Client: The target is a putative transcriptional regulator from Caldibacillus debilis: MGMGSRLRALRKENGWTIEITAQKLKLGISTYAGYEEERRTPSVPVLIKLSQLFGVSTDYLLGLTKERDIKRLEYDVSLYLTKSGLHWDGVPLTEEELRPIRNVLKLIAERKSRHL

The starting antibody Fv, numbered sequentially along each chain, is: VH: EVQLQESGPSLVKPSQTLSLTCSVTGDSISVYFWSWIRKFPGNKLEYMGYISDNGSTGYHPSLKSRISITRDTSKNQYYLQLNSVTTEDTATYYCASAVGEVWGAGTTVTVSS VL: DIVLTQSPATLSVTPGDSVSLSCRASQSVDDALHWYQQKSHESPRLLIKYASERDSGIPSRFSGSGSGTDFTLSINSVETEDFGMYFCQQDQSTPFTFGGGTKLEIK

This is the structural model for those sequences.
């Protein structure tokens, strides 16, 4: 299933014509139709507009994930701090560096649980 | 491979309705928008209109009172009707995909009494 | 309506010459501008889509440039099969429109 088919499905779910969808994106009719028909690949700025209009991630549009709901970006920090390959702003973090951070977060969470 | 072919009369009398059929093979007409375009004597092209994947249409304003584009998805065909023709409607009529990547062979229609 | 003005109306050249054909839009069409070739007794053939993108199977001697209102089709080293009519077309907004054409003919 290509990006064009995903765009068409999203448009049809909203009940929009090609013309209305192009208007919402401030694109020409043939330009938007070309994306659905895969005669043309969106530029990065257009891909962002498509993501915003349809409420889906750019990864979903590109087919890198099947997950559509961007609200699933909630993060449980305890799950991430135990993963390998963790880094801060491009700087890799070691287990020795992470262990005290996890301990501080654990203490914070325990204190909040005691207050309710 | 997508192929388009026009069919219909080659001669129509003034004041009559011109009716043409475009038969599409190799793809479904329900997933794109499809066009009618004509070429006048003197090599001038006019985009007459289109029918979209959900059946909505867009027409050239000068033709809006006389033109109708319809389709039959079960036959994979779409149609042109142009009412009240005059000799000025003499042209070669083409069906084409939306951005003109595929064209029919064209059919020449003469409007003459 | 967006008017597309093509110039020159006729261009006479010898095979091997390089040429440029102009298309000017009355208002911006961004890059929704396409170029077609039509030889006698043939259907139009898409050459360049979206101002600069060659269609599949189109020789590299054809190239397109421009955006907004001013567009150019270039043919490097014209071959004998290149003679015929050339049209630009916009589909940025309805009604979609064609230019008046440029005839490329042998000198």
């Amino acid at each position: 299933m290509g990006m064009g088919s995903r765009l068409r499905a999203l448009r049809k779910e909203n009940g929009w014509t090609i013309e209305i969808t192009a208007q919402k994106l401030k694109l020409g009719i043939s330009t938007y139709a070309g994306y659905e028909e895969e005669r043309r690949t969106p530029s990065v700025p257009v891909l962002i507009k498509l993501s915003q209009l349809f409420g889906v991630s750019t990864d979903y549009l590109l087919g890198l994930t099947k997950e559509r709901d961007i609200k699933r970006l909630e993060y449980d920090v305890s799950l991430y701090l135990t993963k390998s390959g963790l880094h801060w702003d491009g700087v890799p973090l070691t287990e020795e560096e992470l262990r005290p951070i996890r301990n501080v977060l654990k203490l914070i969470a325990e204190r909040k649980s005691r207050h309710l | 491979e997508v192929q388009l072919q026009e069919s219909g009369p080659s001669l129509v009398k003034p004041s009559q309705t011109l009716s043409l059929t475009c038969s599409v093979t190799g793809d479904s007409i329900s997933v794109y928008f499809w066009s009618w375009i004509r070429k006048f004597p003197g090599n001038k092209l006019e985009y007459m209109g289109y029918i979209s994947d959900n059946g909505s249409t867009g027409y050239h304003p000068s033709l809006k009172s006389r033109i109708s584009i319809t389709r039959d998805t079960s036959k994979n065909q779409y149609y042109l009707q142009l009412n009240s023709v005059t000799t000025e409607d003499t042209a070669t009529y083409y069906c084409a995909s939306a951005v003109g990547e595929v064209w029919g062979a064209g059919t020449t229609v003469t409007v003459s009494s | 309506d967006i008017v597309l003005t093509q110039s020159p109306a006729t261009l006479s050249v010898t095979p091997g010459d390089s040429v440029s054909l102009s298309c000017r839009a009355s208002q911006s069409v961004d890059d929704a501008l396409h170029w077609y070739q039509q030889k006698s007794h043939e259907s139009p053939r898409l050459l360049i889509k979206y101002a600069s993108e060659r269609d599949s199977g189109i020789p590299s001697r054809f190239s397109g440039s421009g955006s907004g209102t001013d567009f150019t089709l270039s043919i490097n080293s014209v071959e004998t099969e290149d003679f015929g009519m050339y049209f630009c077309q916009q589909d940025q907004s309805t009604p979609f429109t064609f230019g008046g054409g440029t005839k490329l003919e042998i000198k």

Consultant: All structures and binding changes here are computed, and none is confirmed by measurement.

Client: How do heavy-chain V31→F and N54→D alter the interaction?

Consultant: The predicted interaction is essentially unaltered. Old and new side chains alike only graze the target, position 31 in CDR-H1 at R8 and position 54 in CDR-H2 at T17. The starting design remains the reference.

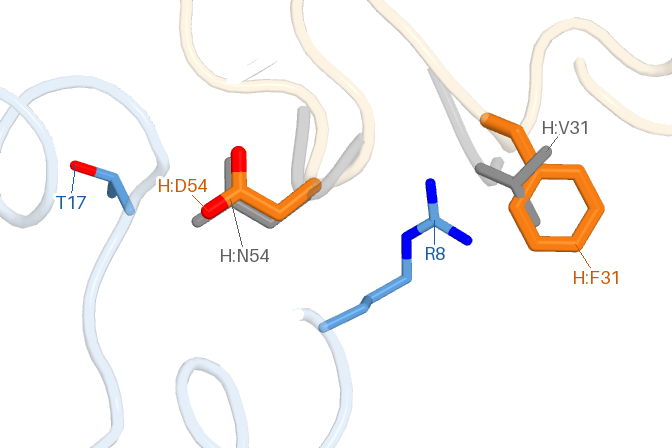
Heavy-chain V31→F and N54→D near target R8 and T17, with old side chains gray, new ones orange and target residues blue. The close-ups each come from a single predicted structure, whose polar contacts are dashed; the text counts only contacts that most of the models share.

Client: Does a mutant with heavy-chain Y50→V, D53→Q and N54→H gain or lose affinity?

Consultant: It loses predicted affinity. In the reference's CDR-H2, Y50 hydrogen-bonds to target E19, and D53 forms salt bridges with target R11 and K12. Removing that hydroxyl and charge may be the cause, but the mutant cannot be placed reliably on the target.

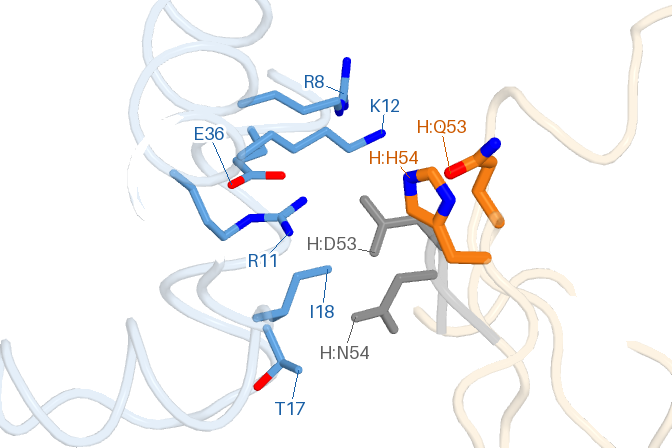
Heavy-chain D53→Q and N54→H, overlaid on the reference pose, near target R8, R11, K12 and T17.

Client: Is the light-chain F96→Q mutant going to bind worse?

Consultant: Yes, worse, by prediction. F96 in CDR-L3 rests against target I29, and polar glutamine is probably a poor partner for that hydrophobic side chain. No dependable binding pose emerges.

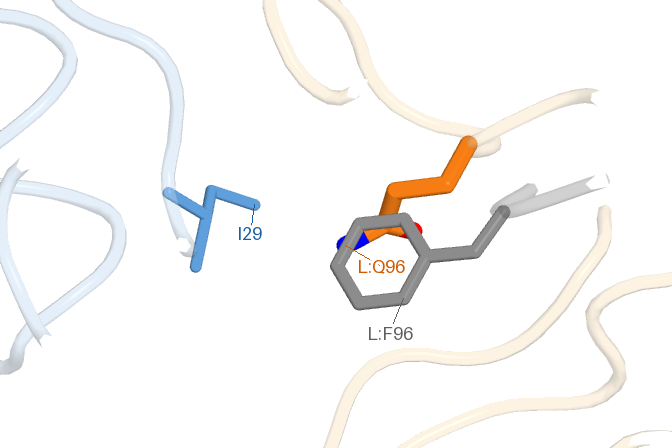
Light-chain F96→Q beside target I29.

Client: With heavy-chain V31→W and N54→D plus light-chain Q92→H, is binding less or more avid than the reference's?

Consultant: Far more avid, the prediction says, so this becomes the reference. All three positions previously just brushed the target. Heavy-chain W31 now lies against target S5 and R8, with a backbone hydrogen bond to R8, and D54 forms a salt bridge with target R11. Light-chain H92 in CDR-L3 meets target G28 and bonds backbone to backbone with I29.

No single mutation can take the credit. D54 makes no such bridge in the earlier F31 mutant, so its role seems to depend on its surroundings.

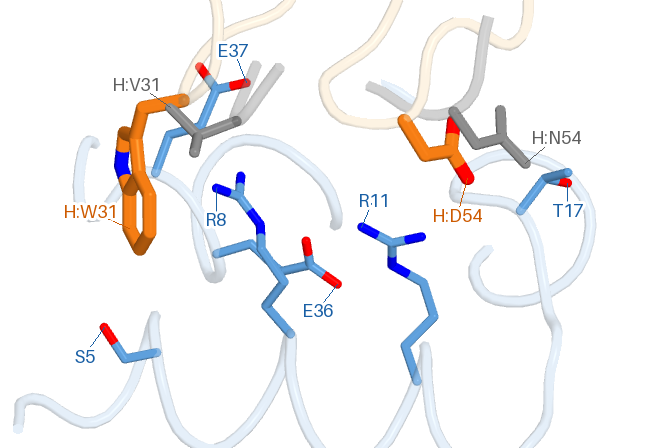
Heavy-chain V31→W and N54→D with target S5, R8, R11 and T17.

Client: Hypothetically, would light-chain A32→P make binding worse or better?

Consultant: Worse, as modelled, so alanine stays. This CDR-L1 alanine skims target T31, and proline only skims G28, S30 and T31. Neighboring residues actually gain polar contacts, so the contacts don't explain the loss.

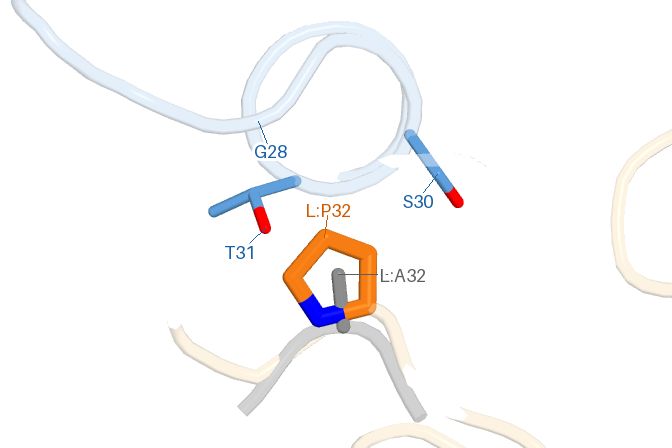
Light-chain A32→P near target G28, S30 and T31.

Client: I need a binder at least as good as the reference. Does heavy-chain A98→G with light-chain H92→Q clear that bar?

Consultant: No, it is predicted to fall far short. Light-chain Q92 hydrogen-bonds to the backbone of target G28 but lacks histidine's packing and the bond to I29. In CDR-H3, heavy-chain G98 loses alanine's faint contact with target E37 and R39, and neighboring V99 leaves R39. Glycine may loosen the loop, though either mutation could be responsible.

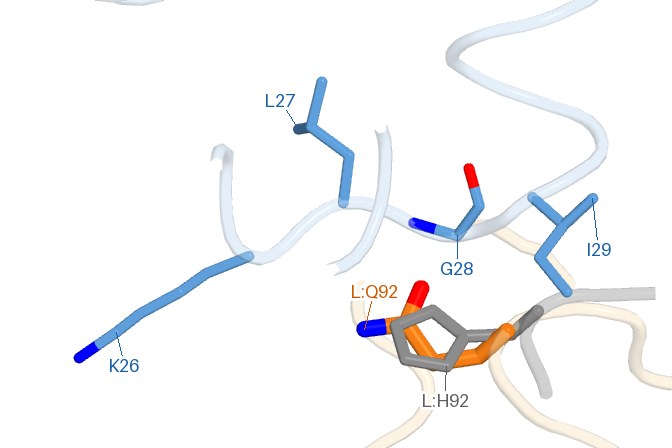
Light-chain H92→Q near target L27, G28 and I29.

Client: What do heavy-chain F33→R and V99→Y, with light-chain F96→P, do to the interaction?

Consultant: They diminish it, in the model. Heavy-chain Y99 reaches well beyond valine's contact with target R39, hydrogen-bonding to the backbone of S30, A33 and G34. But heavy-chain R33 in CDR-H1, while touching target I18 and A33, lacks phenylalanine's backbone bond to E37, and light-chain P96 abandons target I29. Those losses may outweigh the gains.

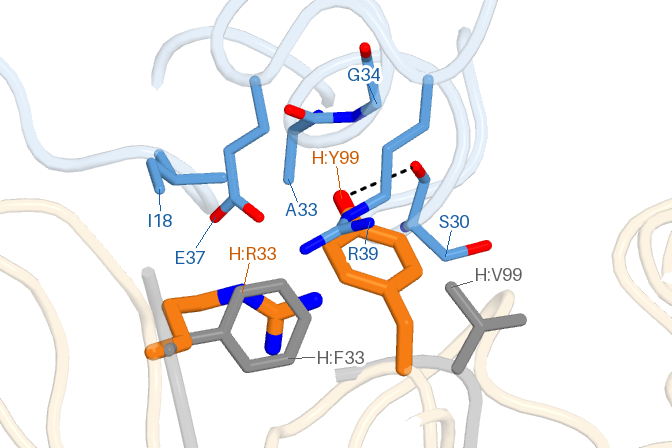
Heavy-chain V99→Y and F33→R with target I18, S30, A33, G34, E37 and R39.

Client: Tell me whether the light-chain D31→Y mutant gains or loses affinity.

Consultant: It loses a great deal of computed affinity. D31 in CDR-L1 pairs with target R40, whereas tyrosine finds no lasting contact. Light-chain Y50 also loses hydrogen bonds to target S30 and R39. The salt bridge probably anchors this side of the interface.

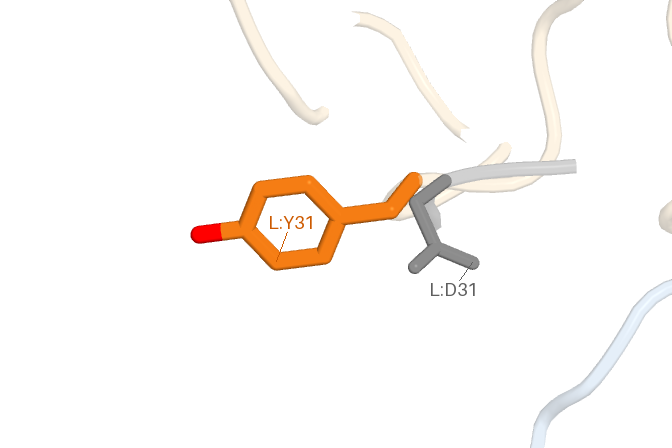
Light-chain D31→Y, with the old binder overlaid on the new pose and no target residue near enough to draw.

Client: Will the light-chain A32→D mutant bind worse?

Consultant: No, it is expected to bind better, and it becomes the reference. Where alanine hardly reaches target T31, aspartate hydrogen-bonds to both its side chain and backbone and sits against S30. A short hydrogen-bond acceptor seems well suited to this polar patch.

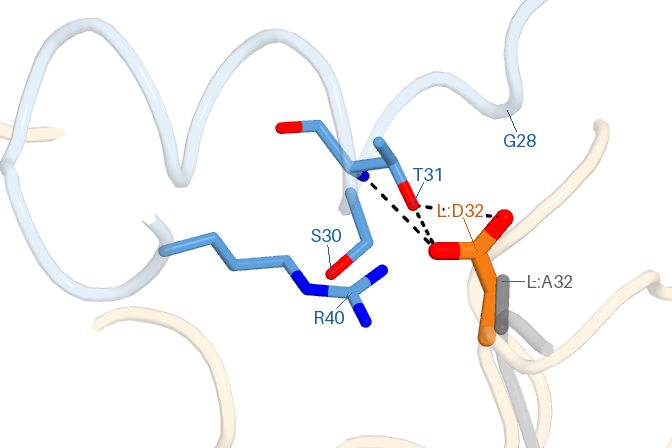
Light-chain A32→D with target S30, T31 and R40.

Client: Does a mutant with heavy-chain F33→L and V99→I bind less or more avidly than the reference?

Consultant: About equally avidly, by prediction, so the reference stands. L33 keeps the backbone bond to target E37 and touches I18, while I99 rests on target R39 as valine does. These hydrophobic substitutes appear to do much the same job.

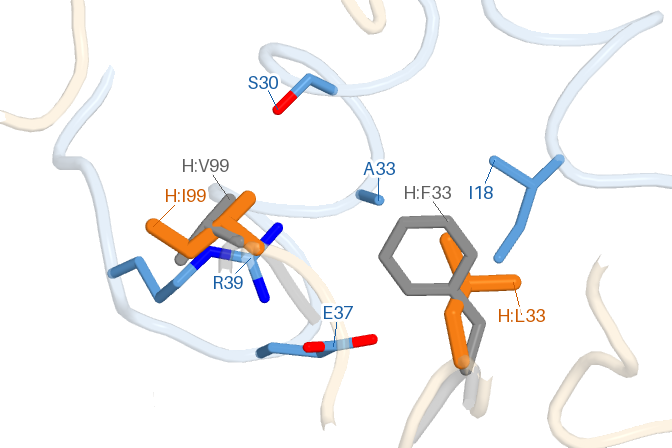
Heavy-chain F33→L and V99→I near target I18, E37 and R39.

Client: Suppose I combine heavy-chain F33→S and D53→M with light-chain D32→Y. Worse or better?

Consultant: Much worse, in the computation, with no trustworthy pose. Heavy-chain position 33 loses its ring, and position 53 loses the charge that now pairs with target R8, R11 and K12. Light-chain position 32 loses the carboxylate that bonds to target T31. Any of these could matter.

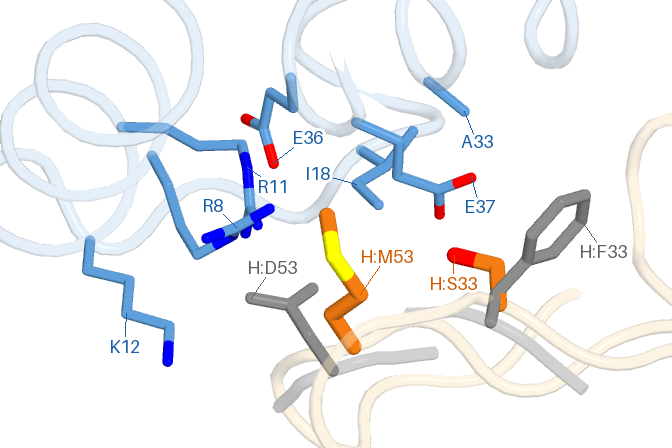
Heavy-chain D53→M and F33→S near target R8, R11, K12, I18 and E37.

Client: Does light-chain D91→L at least match the reference?

Consultant: No, the prediction puts it far below. D91 in CDR-L3 holds target S30 through side-chain and backbone hydrogen bonds. Leucine's side chain cannot hydrogen-bond, which is the likely trouble, although the mutant gives no credible pose to inspect.

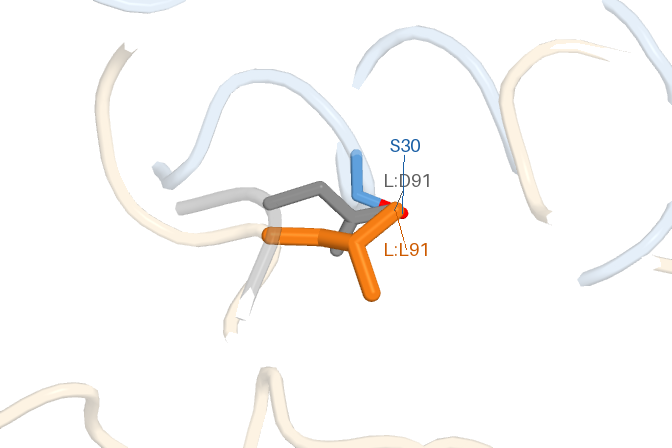
Light-chain D91→L, overlaid on the reference pose, beside target S30.

Client: How does heavy-chain A98→F with light-chain T94→N change the interaction?

Consultant: The modelled interaction is enhanced, making this the reference. Heavy-chain F98 nestles against target I18, S30 and A33, which alanine does not reach. Light-chain N94 in CDR-L3 gives up threonine's hydrogen bond to target E19. The added packing is the likelier source of the gain, but neither mutation appears alone.

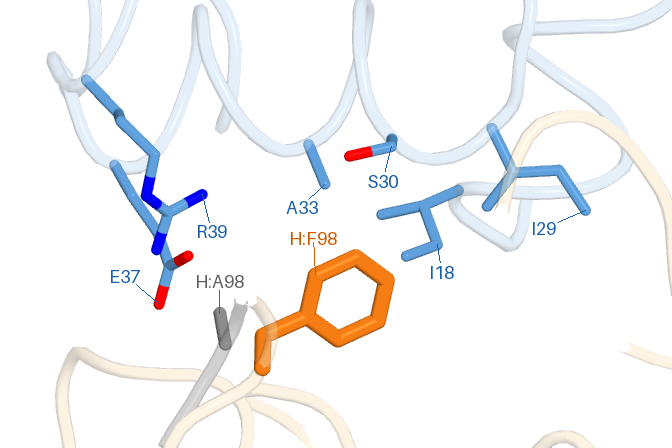
Heavy-chain A98→F with target I18, I29, S30 and A33.

Client: Does the heavy-chain F98→R mutant gain or lose affinity?

Consultant: It is predicted to lose affinity. Arginine gains a hydrogen bond to target S30 and a salt bridge with E37, but leaves I18 and A33 and approaches the like-charged R39. Heavy-chain W31 also loses contacts with target G4, S5 and R8. This spot seems to prefer nonpolar bulk to positive charge.

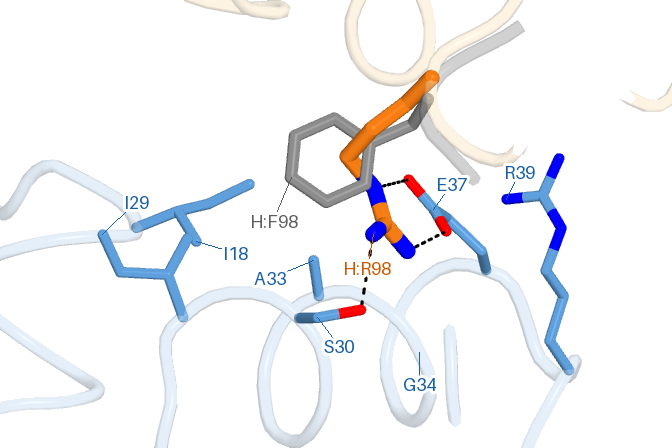
Heavy-chain F98→R with target I18, S30, A33, E37 and R39.

Client: Is a mutant with heavy-chain F33→D and light-chain D91→G and F96→W going to bind worse?

Consultant: Yes, far worse, as computed. Heavy-chain D33 keeps the backbone bond to target E37 but puts a negative charge beside it, and the ring's packing against R8, I18, A33 and E37 disappears. Light-chain G91 bonds to target I29 and S30 through backbone alone, while W96 still covers I29. The first two mutations look costlier, though that is an inference.

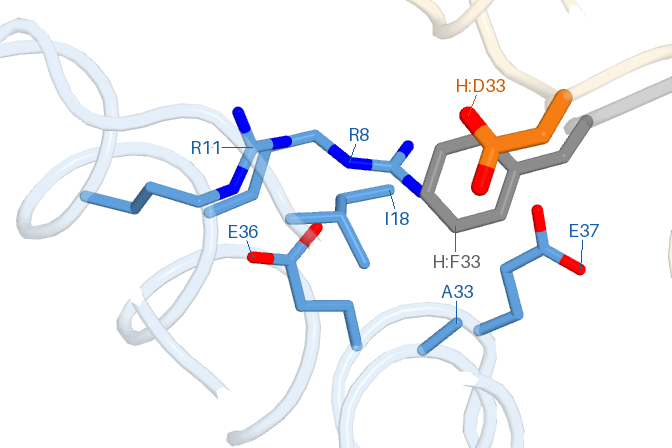
Heavy-chain F33→D near target R8, I18, A33 and E37.

Client: Which design is best overall, and what does this target want?

Consultant: The best carries heavy-chain V31→W, N54→D and A98→F with light-chain A32→D, Q92→H and T94→N. It is predicted to bind far better than the start, with a confidently modelled interface: VH: EVQLQESGPSLVKPSQTLSLTCSVTGDSISWYFWSWIRKFPGNKLEYMGYISDDGSTGYHPSLKSRISITRDTSKNQYYLQLNSVTTEDTATYYCASFVGEVWGAGTTVTVSS VL: DIVLTQSPATLSVTPGDSVSLSCRASQSVDDDLHWYQQKSHESPRLLIKYASERDSGIPSRFSGSGSGTDFTLSINSVETEDFGMYFCQQDHSNPFTFGGGTKLEIK

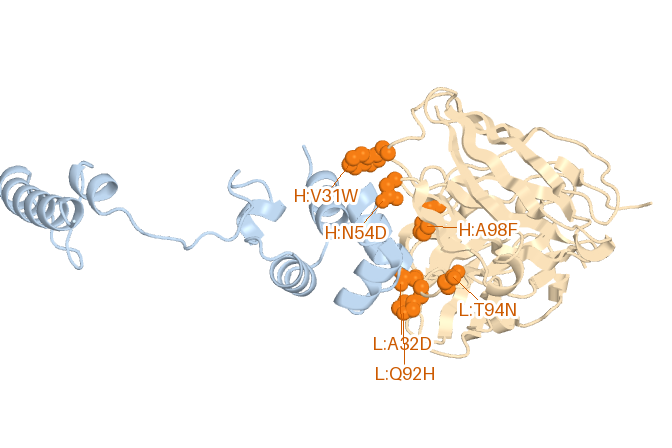
The final complex, with the target pale blue, the binder pale orange and side chains that differ from the start as orange spheres.

The predictions favor aspartates at heavy-chain 53 and 54, facing the target's basic R8, R11 and K12, and at light-chain 31, facing R40. Light-chain 32 and 91 also suit aspartate, for hydrogen bonds to target T31 and S30.

They favor large rings elsewhere: heavy-chain W31 against target G4, S5 and R8, heavy-chain F33 and F98 over target I18 and A33, and light-chain H92 and F96 at target G28 and I29. Heavy-chain L33 and I99 are tolerated together.

They disfavor replacing the light-chain aspartates with hydrophobic residues, proline at light-chain 32, glutamine at light-chain 96 and arginine at heavy-chain 98. Charged or small polar residues at heavy-chain 33 also look risky, though they appear only in combinations.